# A two-helix minibinder against a putative M4 peptidase

The binder covered a surface in the N-terminal portion of a putative bacterial family M4 peptidase, possibly one domain of a larger protein. That surface ran from an opening helix through a loop, a short leucine-bearing helix and another loop, mixing hydrophobic side chains with exposed backbone and polar groups.

Target sequence: MKKQISLAILALSMATAAQARPMVLDGLEYLPEAKISVEQAQAIAKKAYPGVVVEQALEKKPGGSGLRYSFDVESHHITHEIAIDAKTGAVLQNVRETASDDDGGE

Starting binder, 66 residues: SSLIDMIKKEIRQILNPIIQPLYSIKFKIEEEKAKSGGEEAEILQKIIEILEKIAETLLKIYFALA

Computed backbone of the complex, before any changes:
Amino acid sequence: MKKQISLAILALSMATAAQARPMVLDGLEYLPEAKISVEQAQAIAKKAYPGVVVEQALEKKPGGSGLRYSFDVESHHITHEIAIDAKTGAVLQNVRETASDDDGGE
Amino acid sequence: SSLIDMIKKEIRQILNPIIQPLYSIKFKIEEEKAKSGGEEAEILQKIIEILEKIAETLLKIYFALA
């Protein structure tokens, strides 16, 4: 009987969620359409560029499944924008941002 | 009014990080259900349905405050 294992997985899932320092996710309305969690996508992004996540969003954009998590991951003054397909977990983008990226209207 | 708008914004900022882990837990349980069968899969499905209802209700409140 594997009831202890199932309860342990549930407890671990809840503990993992409680351990994460919550960050606002822009695009929260798209979560029902996602197939992977923000935590799974963040882990993939940090594997692609190890650092501190300073911004996150869930976005509908062309490419992949059409739904992606976007993370800005910063390490030693260098920030990468990492996009992870919210349905497959594929890395859709990993690009270095410049210091003037906040001028987003251009 | 501006007071009501401020309260709405504060509630949304509280709800946003609460709703995220509900979906994260749901996805993880869905992965476990896919590996299970019989009685275990049935129990996990009931948990998924409870989580889904709670998360969707909170998400509706979140949008009502937008």

All structures and outcomes here were computed, and none was tested experimentally. Each trial changed the incumbent, the best design up to that point, and was compared with it.

## Around the target's short helix

Trial 1 made I19L in the binder's first helix, where isoleucine lay against target L28. The mutation was predicted to compromise affinity, and it was dropped. The model could not place the variant reliably. Since leucine is just as hydrophobic, the position of isoleucine's branch may have mattered.

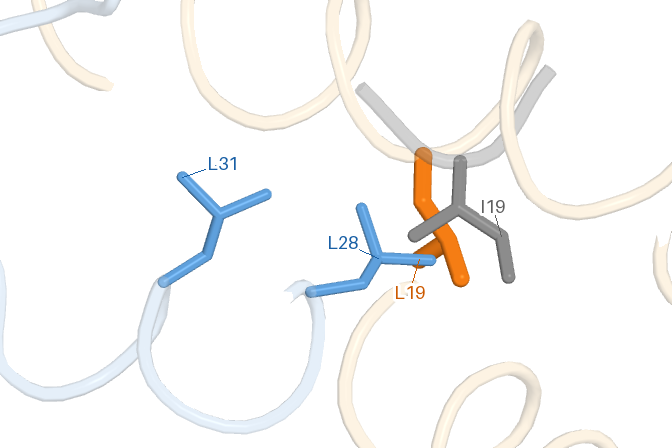
Binder I19L beside target L28 and L31, with the old side chain gray, the new one orange and target residues blue. In every panel, a dashed line is a polar contact in that particular model; a bond that most other predictions lack is treated as absent in the text.

Trial 2, Y23L, replaced a first-helix tyrosine that rested on target L31 and P32. Predicted binding was much lower, and no dependable binding mode emerged. Aromatic rings sit well against proline, and leucine probably could not cover the same surface.

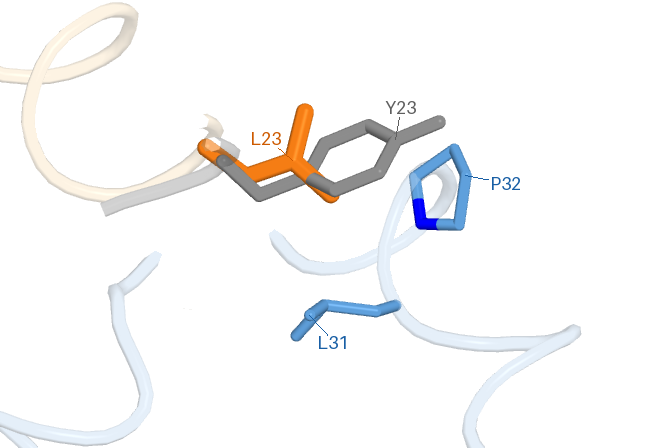
Binder Y23L with target L31 and P32.

Trial 3 examined Q20R. This first-helix glutamine hydrogen-bonded to the backbone of target M23 and touched target L25. The prediction was reduced binding, with the binder's placement uncertain. A long, charged arginine may have been a poor fit where a neutral amide met the loop backbone.

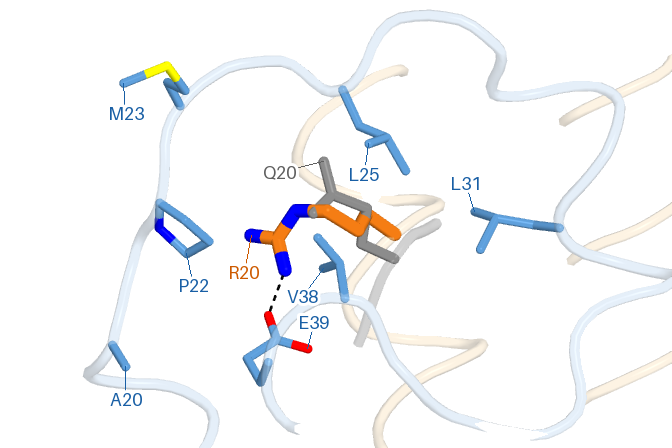
Binder Q20R near target M23, L25 and L31.

Trial 4 made E40D in the second helix, where glutamate only grazed target S6. Predicted affinity held, and the incumbent stayed. The shorter aspartate brushed target K2 instead, suggesting that neither acid contributed much at this edge.

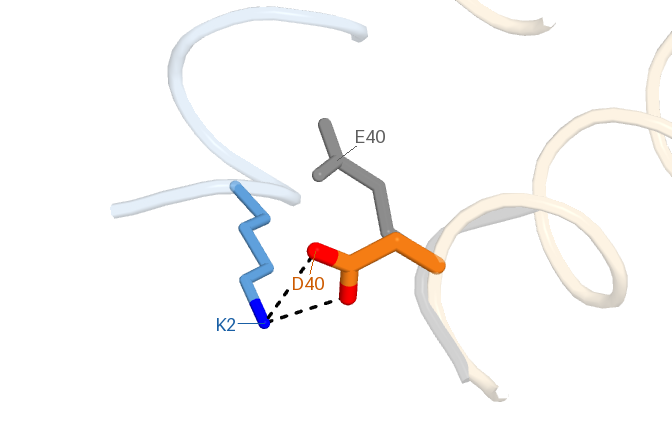
Binder E40D near target K2, with the old binder laid onto the new pose.

Trial 5 paired N16I with L59G. Binder N16, in the first helix, touched target V24 and L28 and hydrogen-bonded to the target's L25 backbone; binder L59, in the second, met target L28 and P32. Computed binding was far weaker, with no trustworthy arrangement of the complex. Isoleucine lacks a hydrogen-bonding side chain, while glycine removes hydrophobic bulk and tends to destabilize helices, so either could have been responsible.

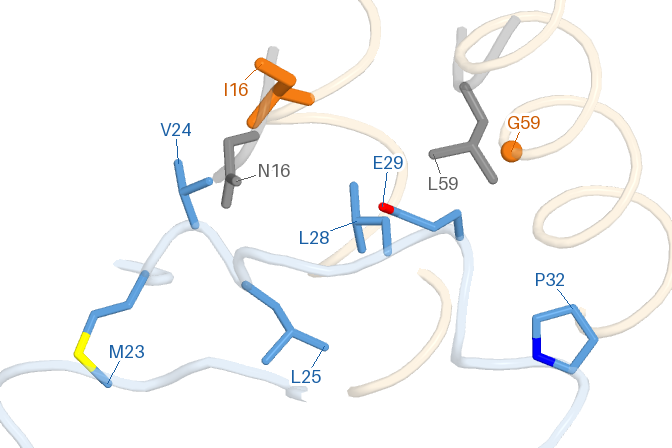
Binder N16I and L59G around target V24, L25, L28 and P32.

## The two loops and the stretch between them

Trial 6 combined Q13L and F27R in the first helix. Binder Q13 had no lasting target contact, while F27 lay along the target loop from A34 to S37. The variant's predicted binding was improved, and it became the incumbent. The new leucine skimmed target V24, the arginine retained only target K35, and binder Q20 picked up target L31. Shrinking contact with the loop did not explain the gain, and neither change could be credited alone.

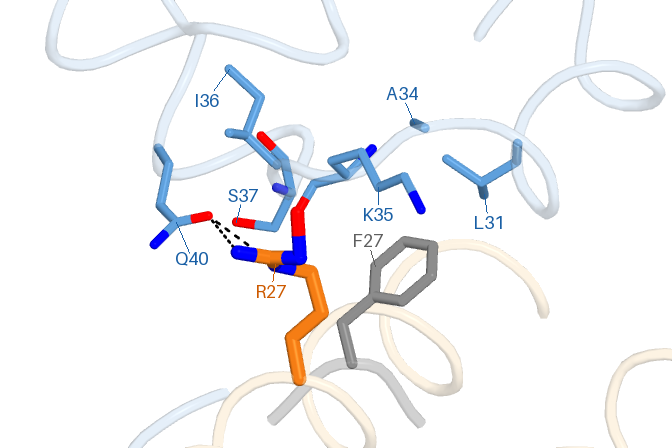
Binder F27R beside the target loop from A34 to S37.

Trial 7 made L59N alone, replacing the leucine against target L28 and P32. The mutation was predicted to compromise affinity severely, and the model found no convincing way to seat the binder. A polar amide was probably unsuited to this hydrophobic patch, consistent with the earlier variant carrying glycine here.

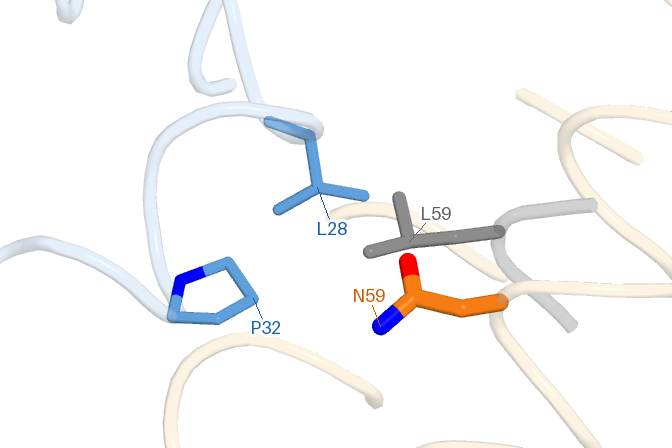
Binder L59N with target L28 and P32.

Trial 8 tested Q20M. In the incumbent, the glutamine touched target L25 and L31 and hydrogen-bonded to target Q56 and the target's M23 backbone. Modelled binding was lower. Methionine kept the leucine contacts and reached target V38, but formed neither hydrogen bond. Added hydrophobic contact apparently did not replace what the amide supplied.

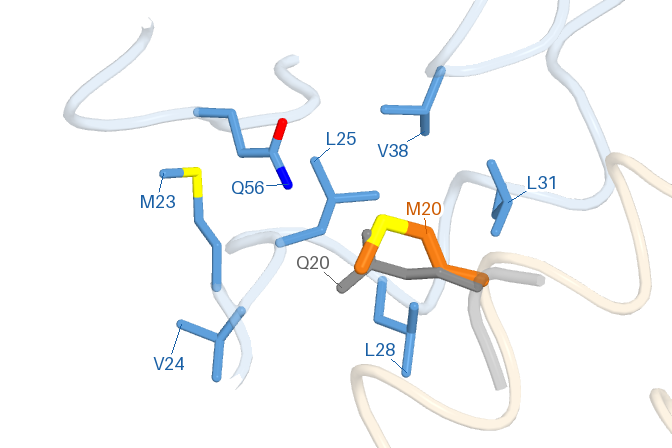
Binder Q20M among target M23, L25, L31, V38 and Q56.

Trial 9 joined N16I to S24A, altering the asparagine bonded to the target's L25 backbone and a first-helix serine that hydrogen-bonded to target E39. The prediction was sharply reduced binding, and the complex could not be modelled with confidence. Both replacements removed hydrogen-bonding groups, a plausible cause, though their separate costs remained unknown.

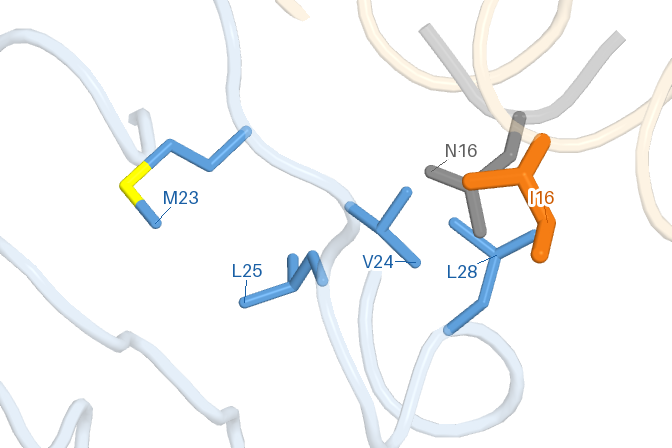
Binder N16I beside target V24, L25 and L28.

Trial 10 made S24Q and E31S in the first helix, where the original residues hydrogen-bonded to target E39 and Q40, respectively. Predicted affinity decreased. Glutamine preserved the bond to target E39 and also touched target S37, while the new serine made no consistent contact. Serine may have been too short to reach target Q40, or glutamine may have fitted less well despite its bond.

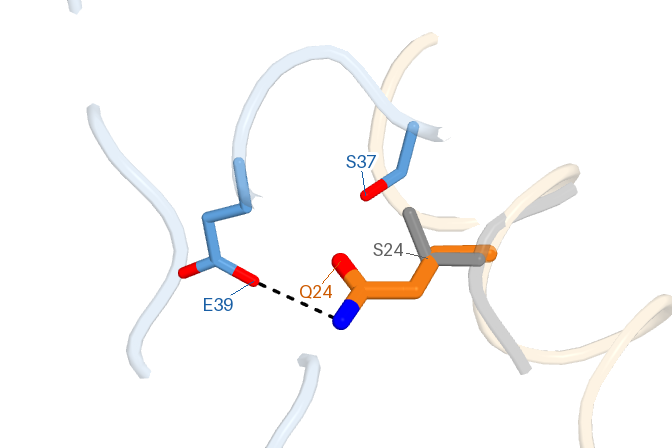
Binder S24Q with target S37 and E39.

Trial 11, R27L, replaced the arginine whose only contact was target K35. Computed binding was much tighter, and this design became the incumbent. Leucine lay against target K35, I36 and S37, recovering most of the loop that phenylalanine had covered. A compact hydrophobic side chain probably suited the loop's nonpolar atoms, and it also removed a positive charge from beside the target's lysine.

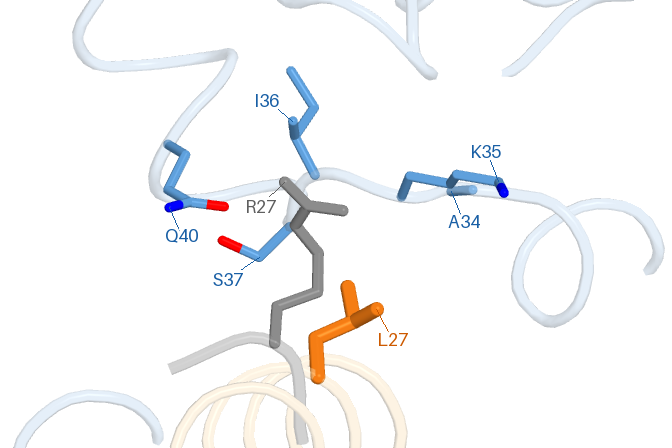
Binder R27L along target K35, I36 and S37.

## Target L28, E29 and the flanking surfaces

Trial 12 made I47K and F63W in the second helix. Binder I47 had no regular target contact, and F63 rested on target E29. Predicted binding was essentially unchanged, so neither change was kept. Lysine remained out of contact, and tryptophan only brushed target E29. The larger ring seemed to find no extra surface to use.

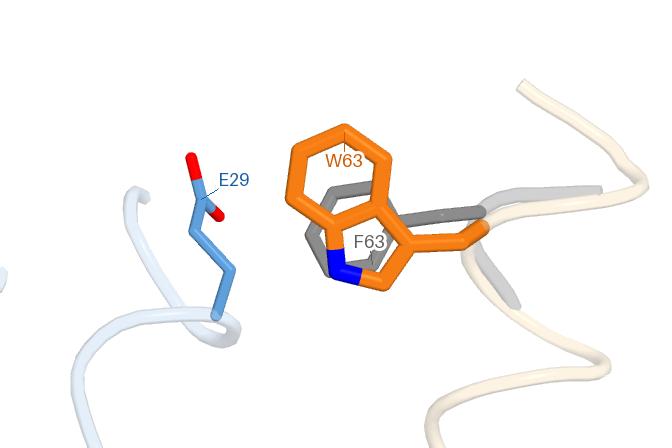
Binder F63W near target E29, with the old binder laid onto the new pose.

Trial 13 coupled S24Y with Y62M, changing the serine bonded to target E39 and a second-helix tyrosine against target L28. The pair was predicted to compromise affinity heavily. The new tyrosine spread across target S13, T16, A17, S37 and E39 but lacked the hydrogen bond. Methionine still met target L28, and binder Q20 gained target V38. Crowding at position 24, the missing bond or loss of the ring at 62 could each have outweighed the broader contact.

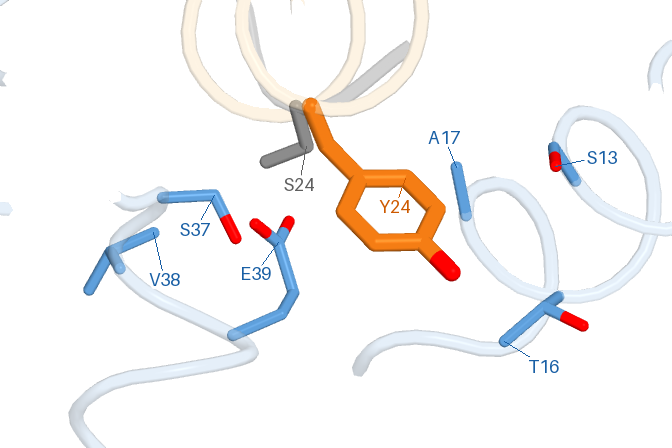
Binder S24Y among target S13, T16, A17, S37 and E39.

Trial 14 made L27K, at the leucine along target K35 to S37, and E39D, at a second-helix binder position with no persistent target contact. Predicted binding was far lower. Lysine touched target K35 and I36 but lost target S37, while aspartate stayed off the interface. Positive charge beside target K35 was the likelier problem, echoing leucine's advantage over arginine, although aspartate could also have weakened its helix.

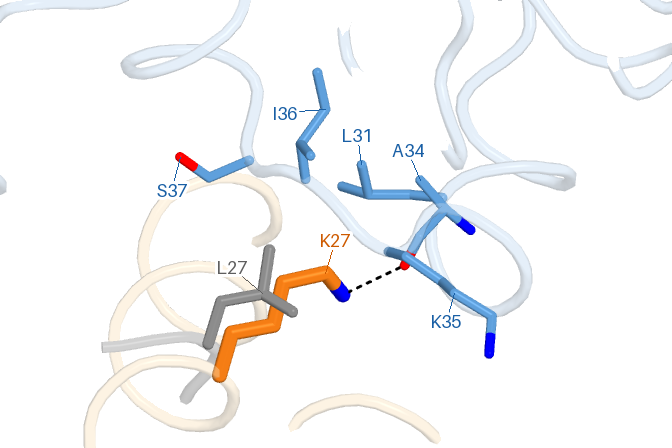
Binder L27K beside target K35, I36 and S37.

Trial 15 examined N16L with I47N. Binder N16 supplied the bond to the target's L25 backbone, whereas I47 made no sustained contact. The prediction was greatly reduced binding. Leucine still touched target V24 and L28 but lacked the bond, and the new asparagine grazed target I5. The binder shifted, with its Q20 gaining target V38 and losing the bond to the target's M23 backbone. Losing both backbone anchors probably hurt, though a polar residue at 47 might also have disturbed the binder's fold.

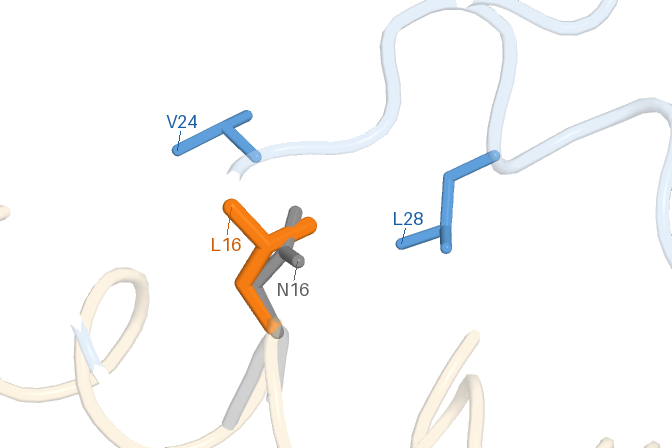
Binder N16L with target V24 and L28, the old binder laid onto the new pose.

Trial 16 combined I19A and L27N, replacing the isoleucine on target L28 and the leucine along target K35 to S37. Predicted affinity decreased steeply. Alanine still reached target L28, but asparagine only skimmed target A34 and K35. Binder S24 lost its bond to target E39, while binder Q20 gained target V38. Reduced hydrophobic coverage at either site could have loosened the fit.

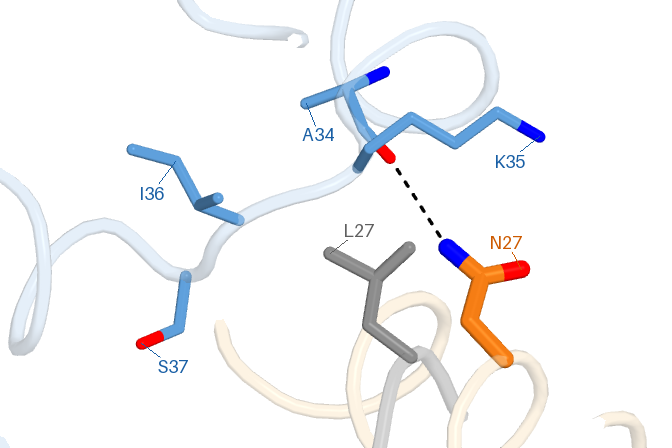
Binder L27N beside the target loop from A34 to S37.

Trial 17 made N16Y and Q20I, changing the residues bonded to the target backbone at L25 and M23, respectively. Computed binding was weaker. Tyrosine retained the asparagine's contacts, including the hydrogen bond. Isoleucine touched target L25, L28 and L31 but lost the bonds to target M23 and Q56, and binder I19 came away from target L28. As with Q20M, losing the amide was a likely cost, though tyrosine's bulk may have contributed.

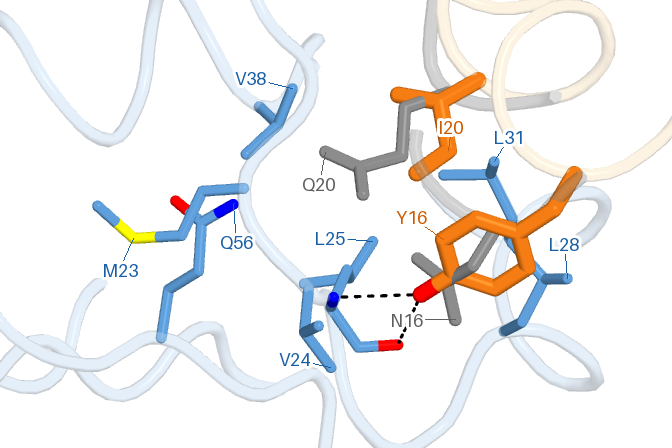
Binder N16Y and Q20I around target M23, V24, L25, L28 and Q56.

Trial 18 paired I29T in the first helix with F63L in the second. Binder I29, which touched target L10 in the starting design, had no stable contact in the incumbent; F63 lay on target E29. The variant's predicted binding was improved, and it became the incumbent. Threonine stayed out of contact, leucine kept target E29, and binder L59 now reached that glutamate too. A smaller residue at 63 may have let the second helix settle closer, but the two changes were not separated.

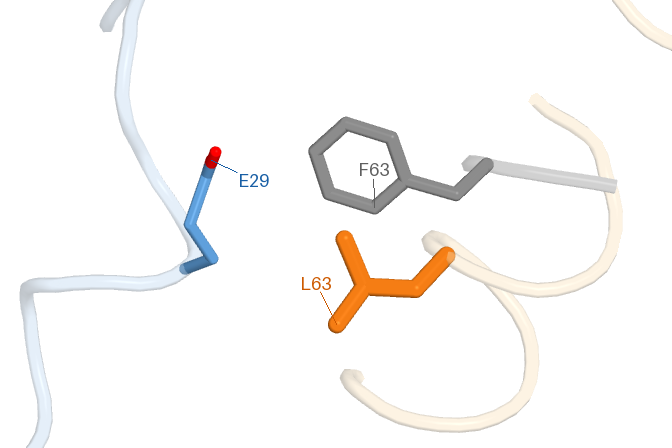
Binder F63L against target E29.

## The interface as a whole

The best design came from trial 18 and differed from the start by Q13L, F27L, I29T and F63L. It was predicted to bind far better than the starting binder, with a confidently modelled interface.

Final binder: SSLIDMIKKEIRLILNPIIQPLYSIKLKTEEEKAKSGGEEAEILQKIIEILEKIAETLLKIYLALA

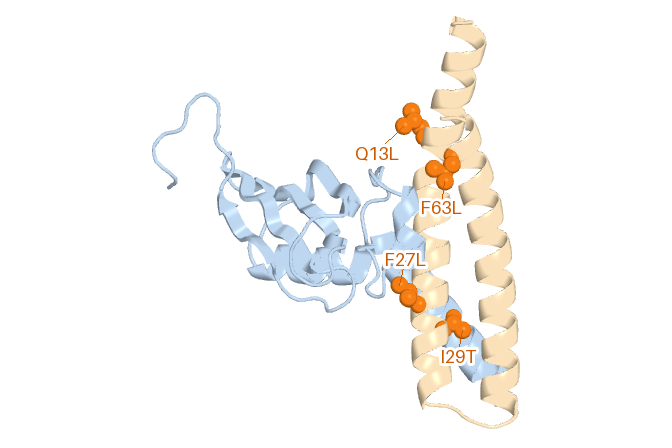
The final complex, with the target pale blue, the binder pale orange and side chains that differ from the start as orange spheres.

The predictions favored hydrophobic coverage of target L28, L31 and P32, supplied by binder I19, Y23, L59 and Y62. Single changes supported keeping isoleucine at 19, the aromatic ring at 23 and a nonpolar side chain at 59. Along target K35 to S37, they favored leucine at binder position 27, clearly over arginine and, in paired changes, over lysine or asparagine. Leucine sufficed at binder position 63, where tryptophan brought no evident benefit.

The predictions also favored hydrogen bonds around that hydrophobic patch: binder Q20 to the target's M23 backbone, binder N16 to its L25 backbone, and binder S24 to target E39. The evidence was firmest for Q20, because N16 and S24 were only changed alongside other residues. The moves to avoid were trading these polar side chains for hydrophobic bulk, even when it touched more of the target, and placing positive charge beside target K35.